Q: A tryptophan sits on a strand of this target, the 8-oxo-dGTP diphosphatase from Spirochaetota, just past a glycine-rich loop. The binder is a nanobody of 118 residues.

The target sequence is: MSSRISVAGVAHRGNNILVMRRLPGGSVGGLWEFPGGKAEKGERPREALIREWKEETGLEIAVGDEIARGEFHHKGVPITLIAFNVELSSTDSDPDLREHDAFQWVNPRQLSRLALVDSDRIVADVISRESA

The starting nanobody is: QVQLVESGGGLVQAGGSLRLSCAASGSTFSLVWMGWYRQAPGKQRDFLAVIKRNGTPKYADSVKGRFTISRDNAKNTAYLQMNSLKVEDTAVYYCAATLAGSLEGPYWGQGTQVTVSS

Folding the sequences together gives this model.
């Protein structure tokens, strides 16, 4: 199979965006990210996002427009990151903490200051430009 | 805000043991996990072990079976028992922790030197 694909979902609650802080588990933990993960073989990016989001947060989502796309390297392997807007089935539900130790709904100014996973900085930069 | 202070480092012969301590002070009621990392000169900081408030541990493969993490919630202290030490375990050992509700990354201690001699 050619390139690896990773997906991320951007959920809004008003002007605020959901971020979650990773537990440690093979790399340095404590960095924030948008929920998501790797697409499996033969899995479409939007399908992967729905699956990963449910696994990580317990929340049901509808996947909207692609908002950002970029490439990064992990241990020398190129990975394509694709970010989508997502809509939660319930606007009042908070995510479960399964593989994360915290969640927050942050405004774009707070987002620019977070210790994000480096690859997710691509997504955060787009969000910050659109909010200006 | 939390301060972390490591202790228990030092010089030990290969095959020996050391027990590191990390005492947390400040706003410790919100501690989620405490963990141990190490960094040898010229290398990246490596994850070793983490322990949640409920006592559930997780280890890097490189130290499973030799290192044991534990915590005493009443003292807000985490421990790293290191057995069967090898020269390649020589490094500065760092404690780390996170707080619930904080947007900051992990808090870090200043580190404690462990030197394993043959």
């Amino acid at each position: 199979m050619s390139s690896r694909i990773s997906v991320a979902g951007v959920a809004h609650r008003g002007n605020n965006i959901l971020v979650m802080r990773r537990l440690p588990g093979g790399s340095v933990g404590g960095l924030w990210e948008f929920p998501g993960g790797k697409a499996e073989k033969g899995e479409r990016p939007r399908e992967a996002l729905i699956r990963e989001w449910k696994e990580e947060t317990g929340l049901e989502i509808a996947v909207g427009d692609e908002i950002a796309r970029g490439e990064f390297h992990h241990k020398g392997v190129p990975i394509t990151l694709i970010a989508f807007n997502v809509e939660l089935s319930s606007t009042d539900s908070d995510p479960d903490l399964r593989e994360h130790d915290a969640f927050q709904w942050v405004n774009p100014r707070q987002l620019s200051r977070l210790a994000l996973v480096d690859s997710d900085r691509i997504v955060a930069d787009v969000i910050s430009r659109e909010s200006a | 805000q939390v301060q972390l202070v490591e202790s228990g480092g030092g010089l030990v012969q290969a095959g020996g043991s050391l027990r590191l301590s990390c005492a947390a002070s400040g706003s410790t009621f919100s501690l989620v996990w405490m963990g141990w990392y190490r960094q040898a000169p010229g290398k990246q900081r490596d994850f070793l072990a983490v322990i949640k408030r409920n006592g559930t541990p997780k280890y890097a493969d490189s130290v499973k079976g030799r290192f044991t993490i534990s915590r005493d919630n009443a003292k807000n202290t985490a421990y790293l028992q290191m057995n069967s030490l090898k020269v390649e375990d020589t490094a500065v050992y760092y404690c780390a922790a996170t707080l619930a509700g904080s947007l900051e990354g992990p808090y870090w201690g200043q580190g404690t030197q462990v030197t394993v001699s043959s």

How should I read the comparisons?

A: Every structure and binding verdict here comes from computation, not from experiment. Each variant is made from the incumbent, the best design so far, and compared with it. Mutations are always in the binder, and numbering runs sequentially along each chain rather than following an antibody scheme.

Q: What does K58R, in CDR2, do to binding?

A: The starting nanobody has no reliable placement on the target, so its residues, K58 included, have no assignable partners. The mutation is predicted to weaken binding. Arginine keeps the positive charge and offers more hydrogen-bond donors, but this variant does not settle into a clear position either.

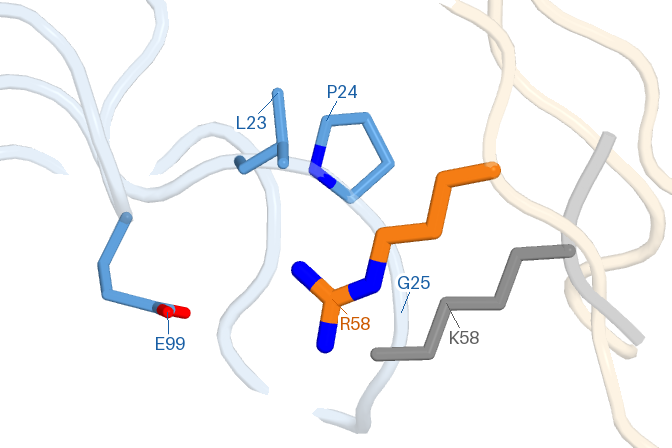
K58R is shown near target L23, P24, G25 and E99, with the old side chain gray, the new one orange and the target's residues blue. Here and below, any dashes link polar atoms that lie close in one sampled model; the text goes by what most predictions agree on, which may be fewer bonds.

Q: If K58R+T98N were the only difference from the incumbent, would binding remain the same?

A: No, it is expected to decrease. Alongside the arginine, a branched threonine in CDR3 becomes a more polar asparagine. The docking stays uncertain, so no contact explains the loss.

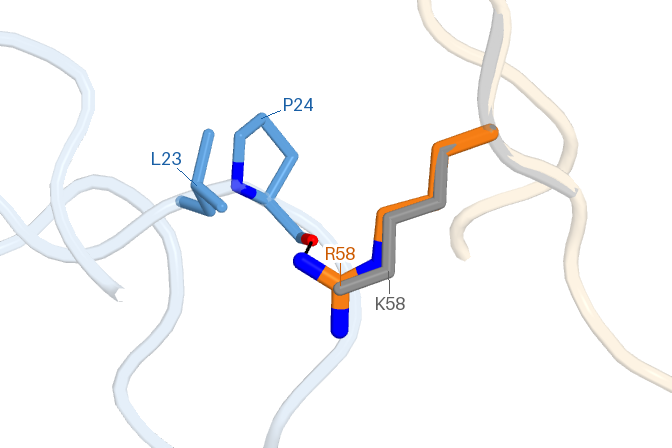
K58R is shown near target L23 and P24, with the old binder laid onto the new pose.

Q: Does G105V, in CDR3, leave affinity intact?

A: No, predicted affinity drops. Valine adds bulk and restricts backbone angles that glycine allows, which might hinder the loop, though there is no dependable complex to check this against.

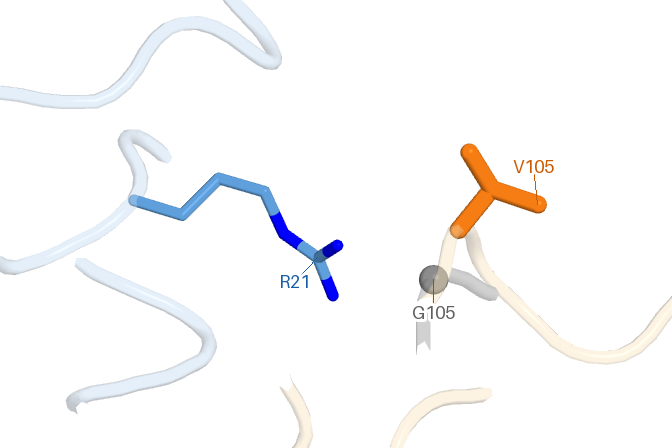
G105V is shown near target R21, with the old binder laid onto the new pose.

Q: Weaker or stronger: the binder with K52R+E104R?

A: Weaker, as modelled. The pair keeps a positive charge in CDR2 and reverses a negative one in CDR3. The binding position remains unresolved, and the two effects cannot be separated.

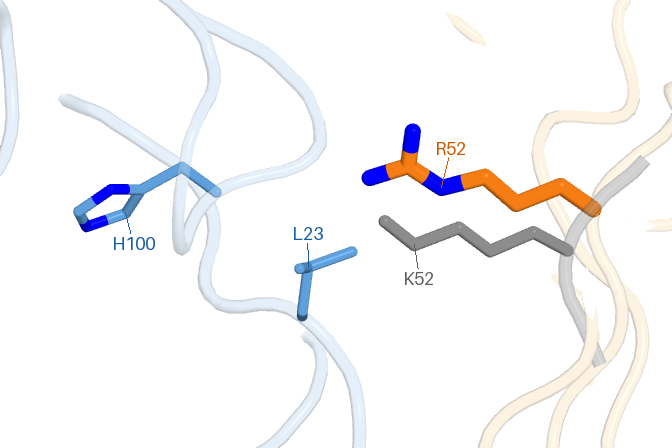
K52R is shown with target L23 and H100.

Q: Does the G101Y variant show enhanced affinity over the incumbent?

A: No, computed affinity is diminished. A large aromatic ring replaces a flexible CDR3 glycine, yet the added surface brings no convincing fit to the target.

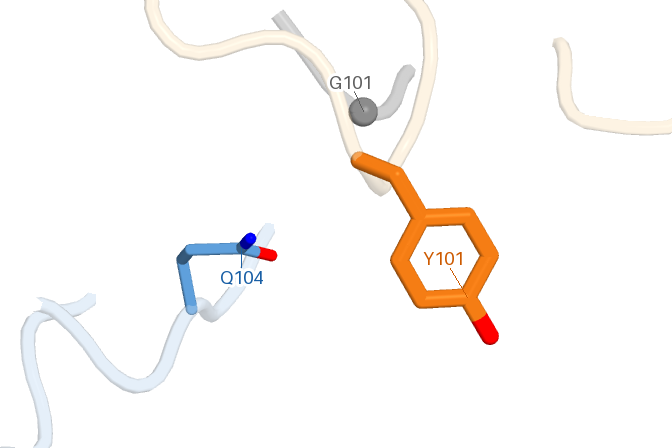
G101Y is shown with target Q104.

Q: Evaluate F29S+T98I: better binder, worse binder, or equivalent?

A: A worse binder, by prediction, and still not clearly placed. CDR1 loses a phenylalanine of the kind that often supports that loop from within, while CDR3 loses a hydroxyl. Either could matter.

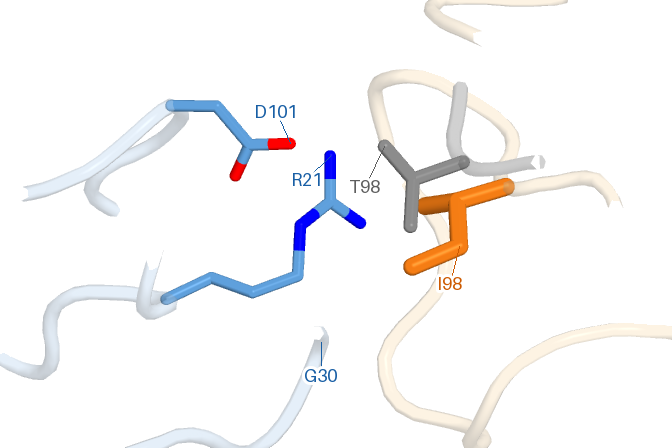
T98I is shown with target R21, G30 and D101.

Q: What does L99Q+L103Y do to binding?

A: It weakens predicted binding. Two CDR3 leucines give way to a polar amide and a broad aromatic ring. Without a trustworthy arrangement of the chains, the cause stays open.

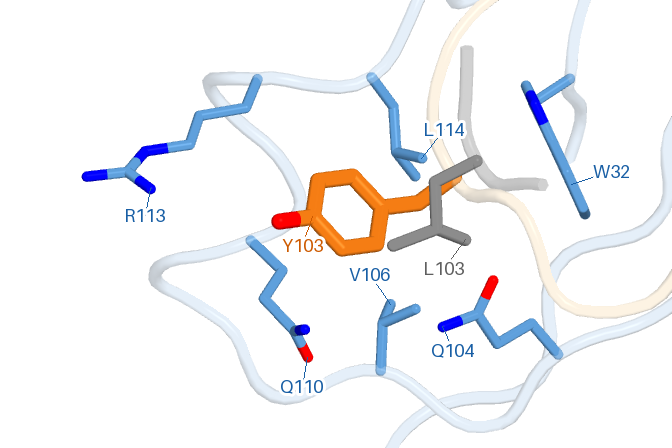
L103Y is shown with target W32, Q104, V106, Q110, R113 and L114.

Q: If E104L were the only change, would binding stay the same?

A: No, modelled binding decreases. Leucine removes an acidic group from CDR3 and adds a greasy one. The position may prefer an acid, but no reliable contacts support that inference.

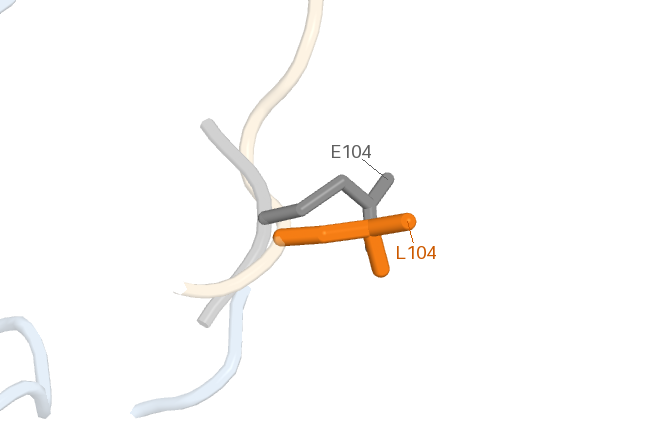
E104L is shown with no target residue close enough to be drawn.

Q: Does affinity stay intact with L99F+P106F?

A: No, it is predicted to fall. CDR3 gains two aromatic rings and loses the backbone constraint of proline. The loop's shape may suffer, although how it meets the target is still unclear.

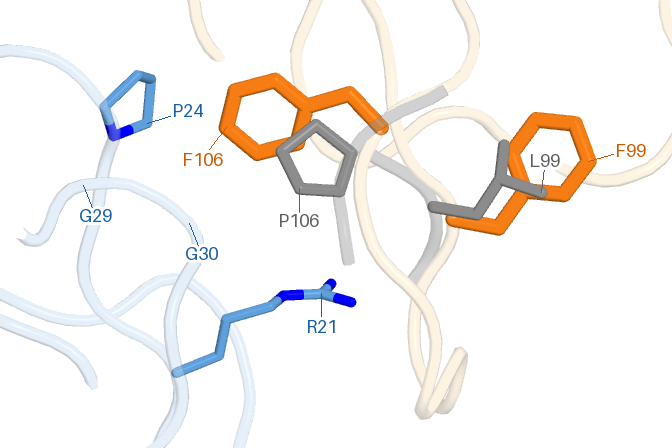
P106F and L99F are shown with target R21, P24, G29 and G30.

Q: Is the binder weaker or stronger with V32G?

A: Weaker, in the prediction. Glycine strips a small hydrophobic side chain from CDR1 and may loosen the loop. No well-defined complex emerges.

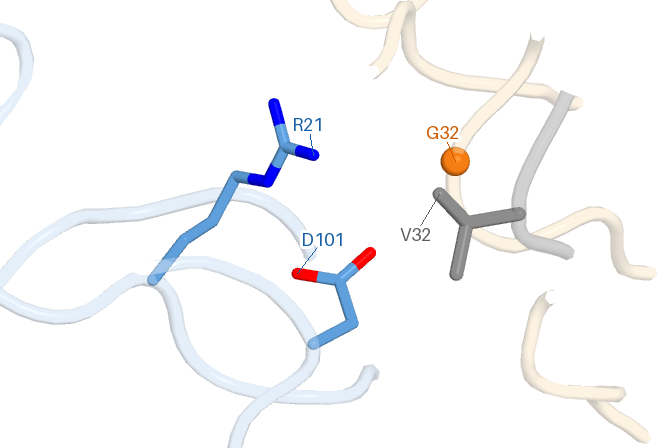
V32G is shown with target R21 and D101.

Q: Does V32Q+A100P enhance affinity over the incumbent?

A: No, expected affinity is diminished. The same CDR1 valine becomes longer and polar, while proline stiffens CDR3. The placement is too doubtful to suggest which matters, and the starting design remains the incumbent.

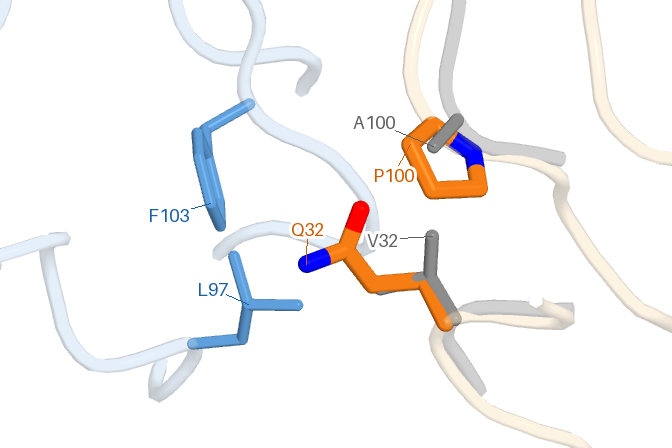
V32Q and A100P are shown near target L97 and F103, with the old binder laid onto the new pose.

Q: How does K52M rate: better binder, worse binder, or equivalent?

A: A far better binder, as predicted. The nanobody now takes a credible position, with M52 of CDR2 resting against L23 in a target loop. Methionine has roughly lysine's reach without its charge, which probably suits a leucine neighbor. That reading also fits the earlier loss with K52R+E104R, which kept the charge. K52M is carried forward.

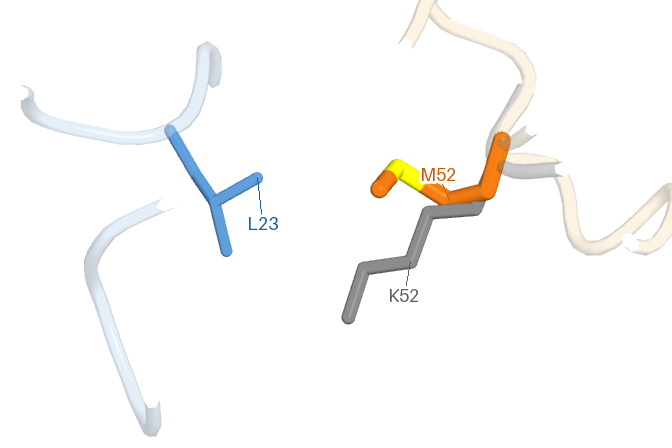
K52M is shown with target L23.

Q: What does P106T do to binding?

A: In the incumbent, binder P106 lies against target G30. The mutation greatly weakens predicted binding, and the defined placement is lost. Proline probably both shapes CDR3 and fits the flat surface that a glycine leaves. The earlier variant containing P106F is consistent with this, though it does not isolate the position.

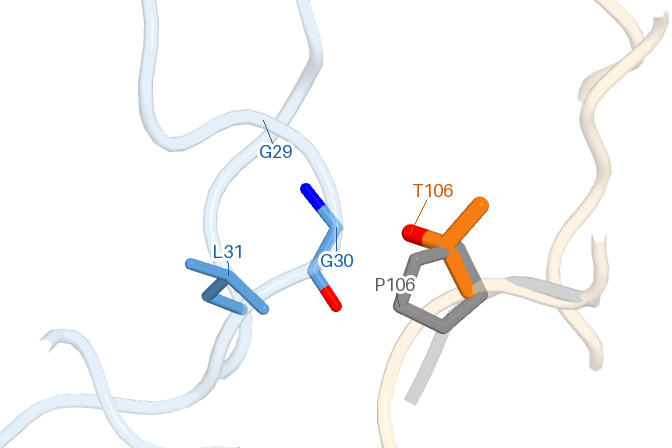
P106T is shown near target G29, G30 and L31, with the variant laid onto the earlier design's pose.

Q: If L99Y+G105L were the only difference from the incumbent, would binding hold steady?

A: Binder L99 hydrogen-bonds through its backbone to target R21, and binder G105 just grazes target G30, W32 and A115. With the pair, computed binding decreases sharply, and no reliable docking survives. Leucine may crowd the space around the glycine, or tyrosine may disturb the loop near target R21. Neither can be blamed alone.

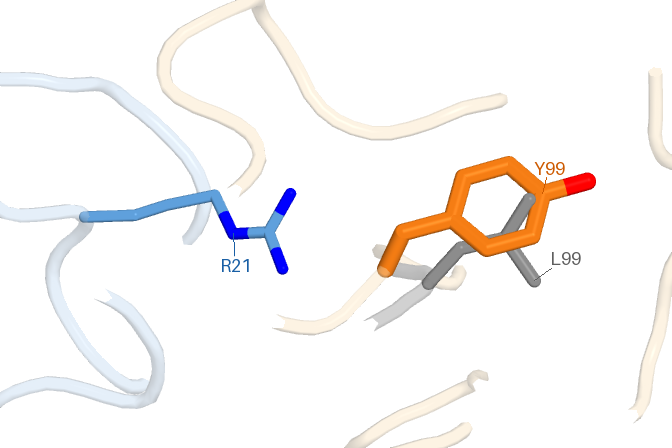
L99Y is shown near target R21, with the variant laid onto the earlier design's pose.

Q: Does K58R+E104D leave affinity intact?

A: Binder K58 only brushes target P24 and G25, while the backbone of binder E104 hydrogen-bonds to target R21. Predicted affinity actually increases, and both mutations join K52M in the incumbent.

Binder R58 hydrogen-bonds to the backbone of target P24 and forms a salt bridge with target E99, a double role that suits arginine's broad, charged tip. Binder D104 keeps the backbone bond to target R21 and adds one to target W32, perhaps because the shorter acid lets the loop sit closer. Neither mutation earns sole credit. K58R alone does worse in the starting design, so any benefit from it may depend on the other changes.

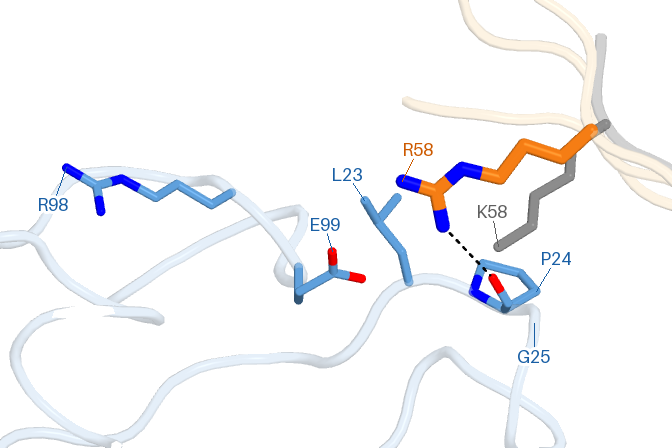
K58R is shown with target L23, P24, G25, R98 and E99.

Q: Weaker or stronger: the binder with T98D+S102N?

A: Binder T98 leans on target R21 and hydrogen-bonds to target D101, and the backbone of binder S102 bonds to that same arginine. The variant is predicted to be far weaker, with no dependable position on the target. An aspartate beside target D101 could be repelled where threonine makes a hydrogen bond, but S102N may contribute too.

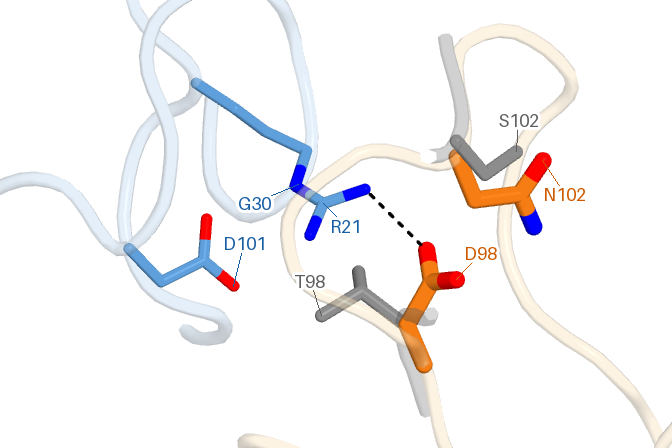
T98D and S102N are shown with target R21, G30 and D101.

Q: Does the T98N+L103V variant show enhanced affinity over the incumbent?

A: Binder T98 touches target R21 and D101 as before. Binder L103 nestles among target W32, Q104, V106 and L114, with a backbone hydrogen bond to the tryptophan. Modelled affinity is diminished, so the incumbent stays.

The nanobody shifts. Its N98 keeps the bond to target D101 but no longer rests on R21. Its V103 still meets target W32 and Q104 but loses V106 and L114, and its backbone bond switches to target R21. Elsewhere, the backbone of binder G101 gains a bond to the backbone of target D101, and that of binder G105 gains one to target R21. Meanwhile binder V32, Y37 and L99 lose, respectively, packing with target D101, packing with target V28 and the backbone bond to target R21. Valine may be too short for the hydrophobic patch, though either mutation could drive the shift.

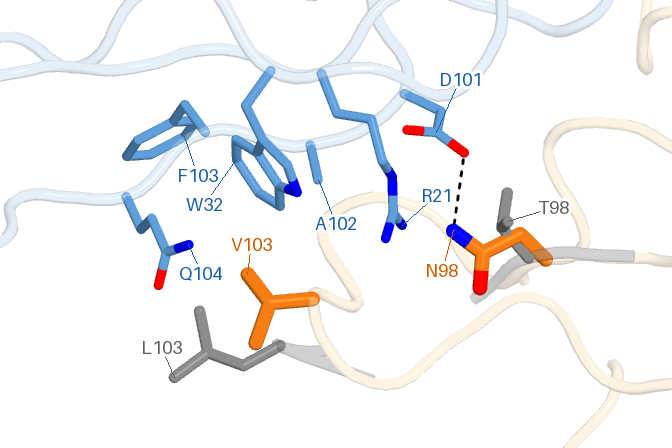
L103V and T98N are shown near target R21, W32, D101, A102, F103 and Q104, with the old binder laid onto the new pose.

Q: Which design is best overall?

A: The one carrying K52M+K58R+E104D. It is predicted to bind far better than the start, with moderate confidence in its modelled interface.

Its sequence is: QVQLVESGGGLVQAGGSLRLSCAASGSTFSLVWMGWYRQAPGKQRDFLAVIMRNGTPRYADSVKGRFTISRDNAKNTAYLQMNSLKVEDTAVYYCAATLAGSLDGPYWGQGTQVTVSS

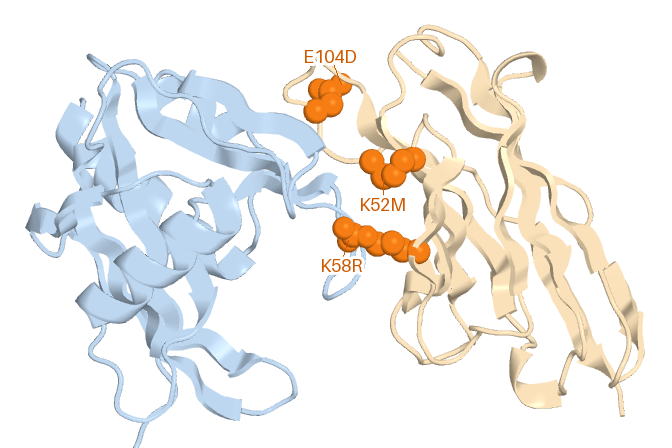
The whole final complex is shown with the target pale blue, the binder pale orange and the side chains that differ from the start as orange spheres.

Q: What does this target want from a binder?

A: The predictions favor hydrophobic cover for the target loop running from L23 to V28. The clearest gain is an uncharged methionine at binder position 52, against target L23. Binder W33, F47 and V50 surround target P24, and framework Y37 and W108 meet target V28. With that methionine present, the predictions also favor pairing an arginine at binder 58, which reaches target E99, with a short acid at binder 104.

In CDR3, shape appears to matter as much as side-chain chemistry, because the backbone at binder positions 99, 102, 103 and 104 supplies the hydrogen bonds to target R21 and W32. The favored loop keeps leucine at 103 for the patch around target W32, glycine at 105 and proline at 106. It also keeps threonine at 98, which joins binder V32 and W33 around target D101.

The predictions argue against a positive charge at binder 52, against losing its P106 or V32, and against enlarging its CDR3 glycines. Replacing binder T98, L99 or L103 also looks unfavorable, especially with an acid facing target D101, although that evidence comes only from paired mutations.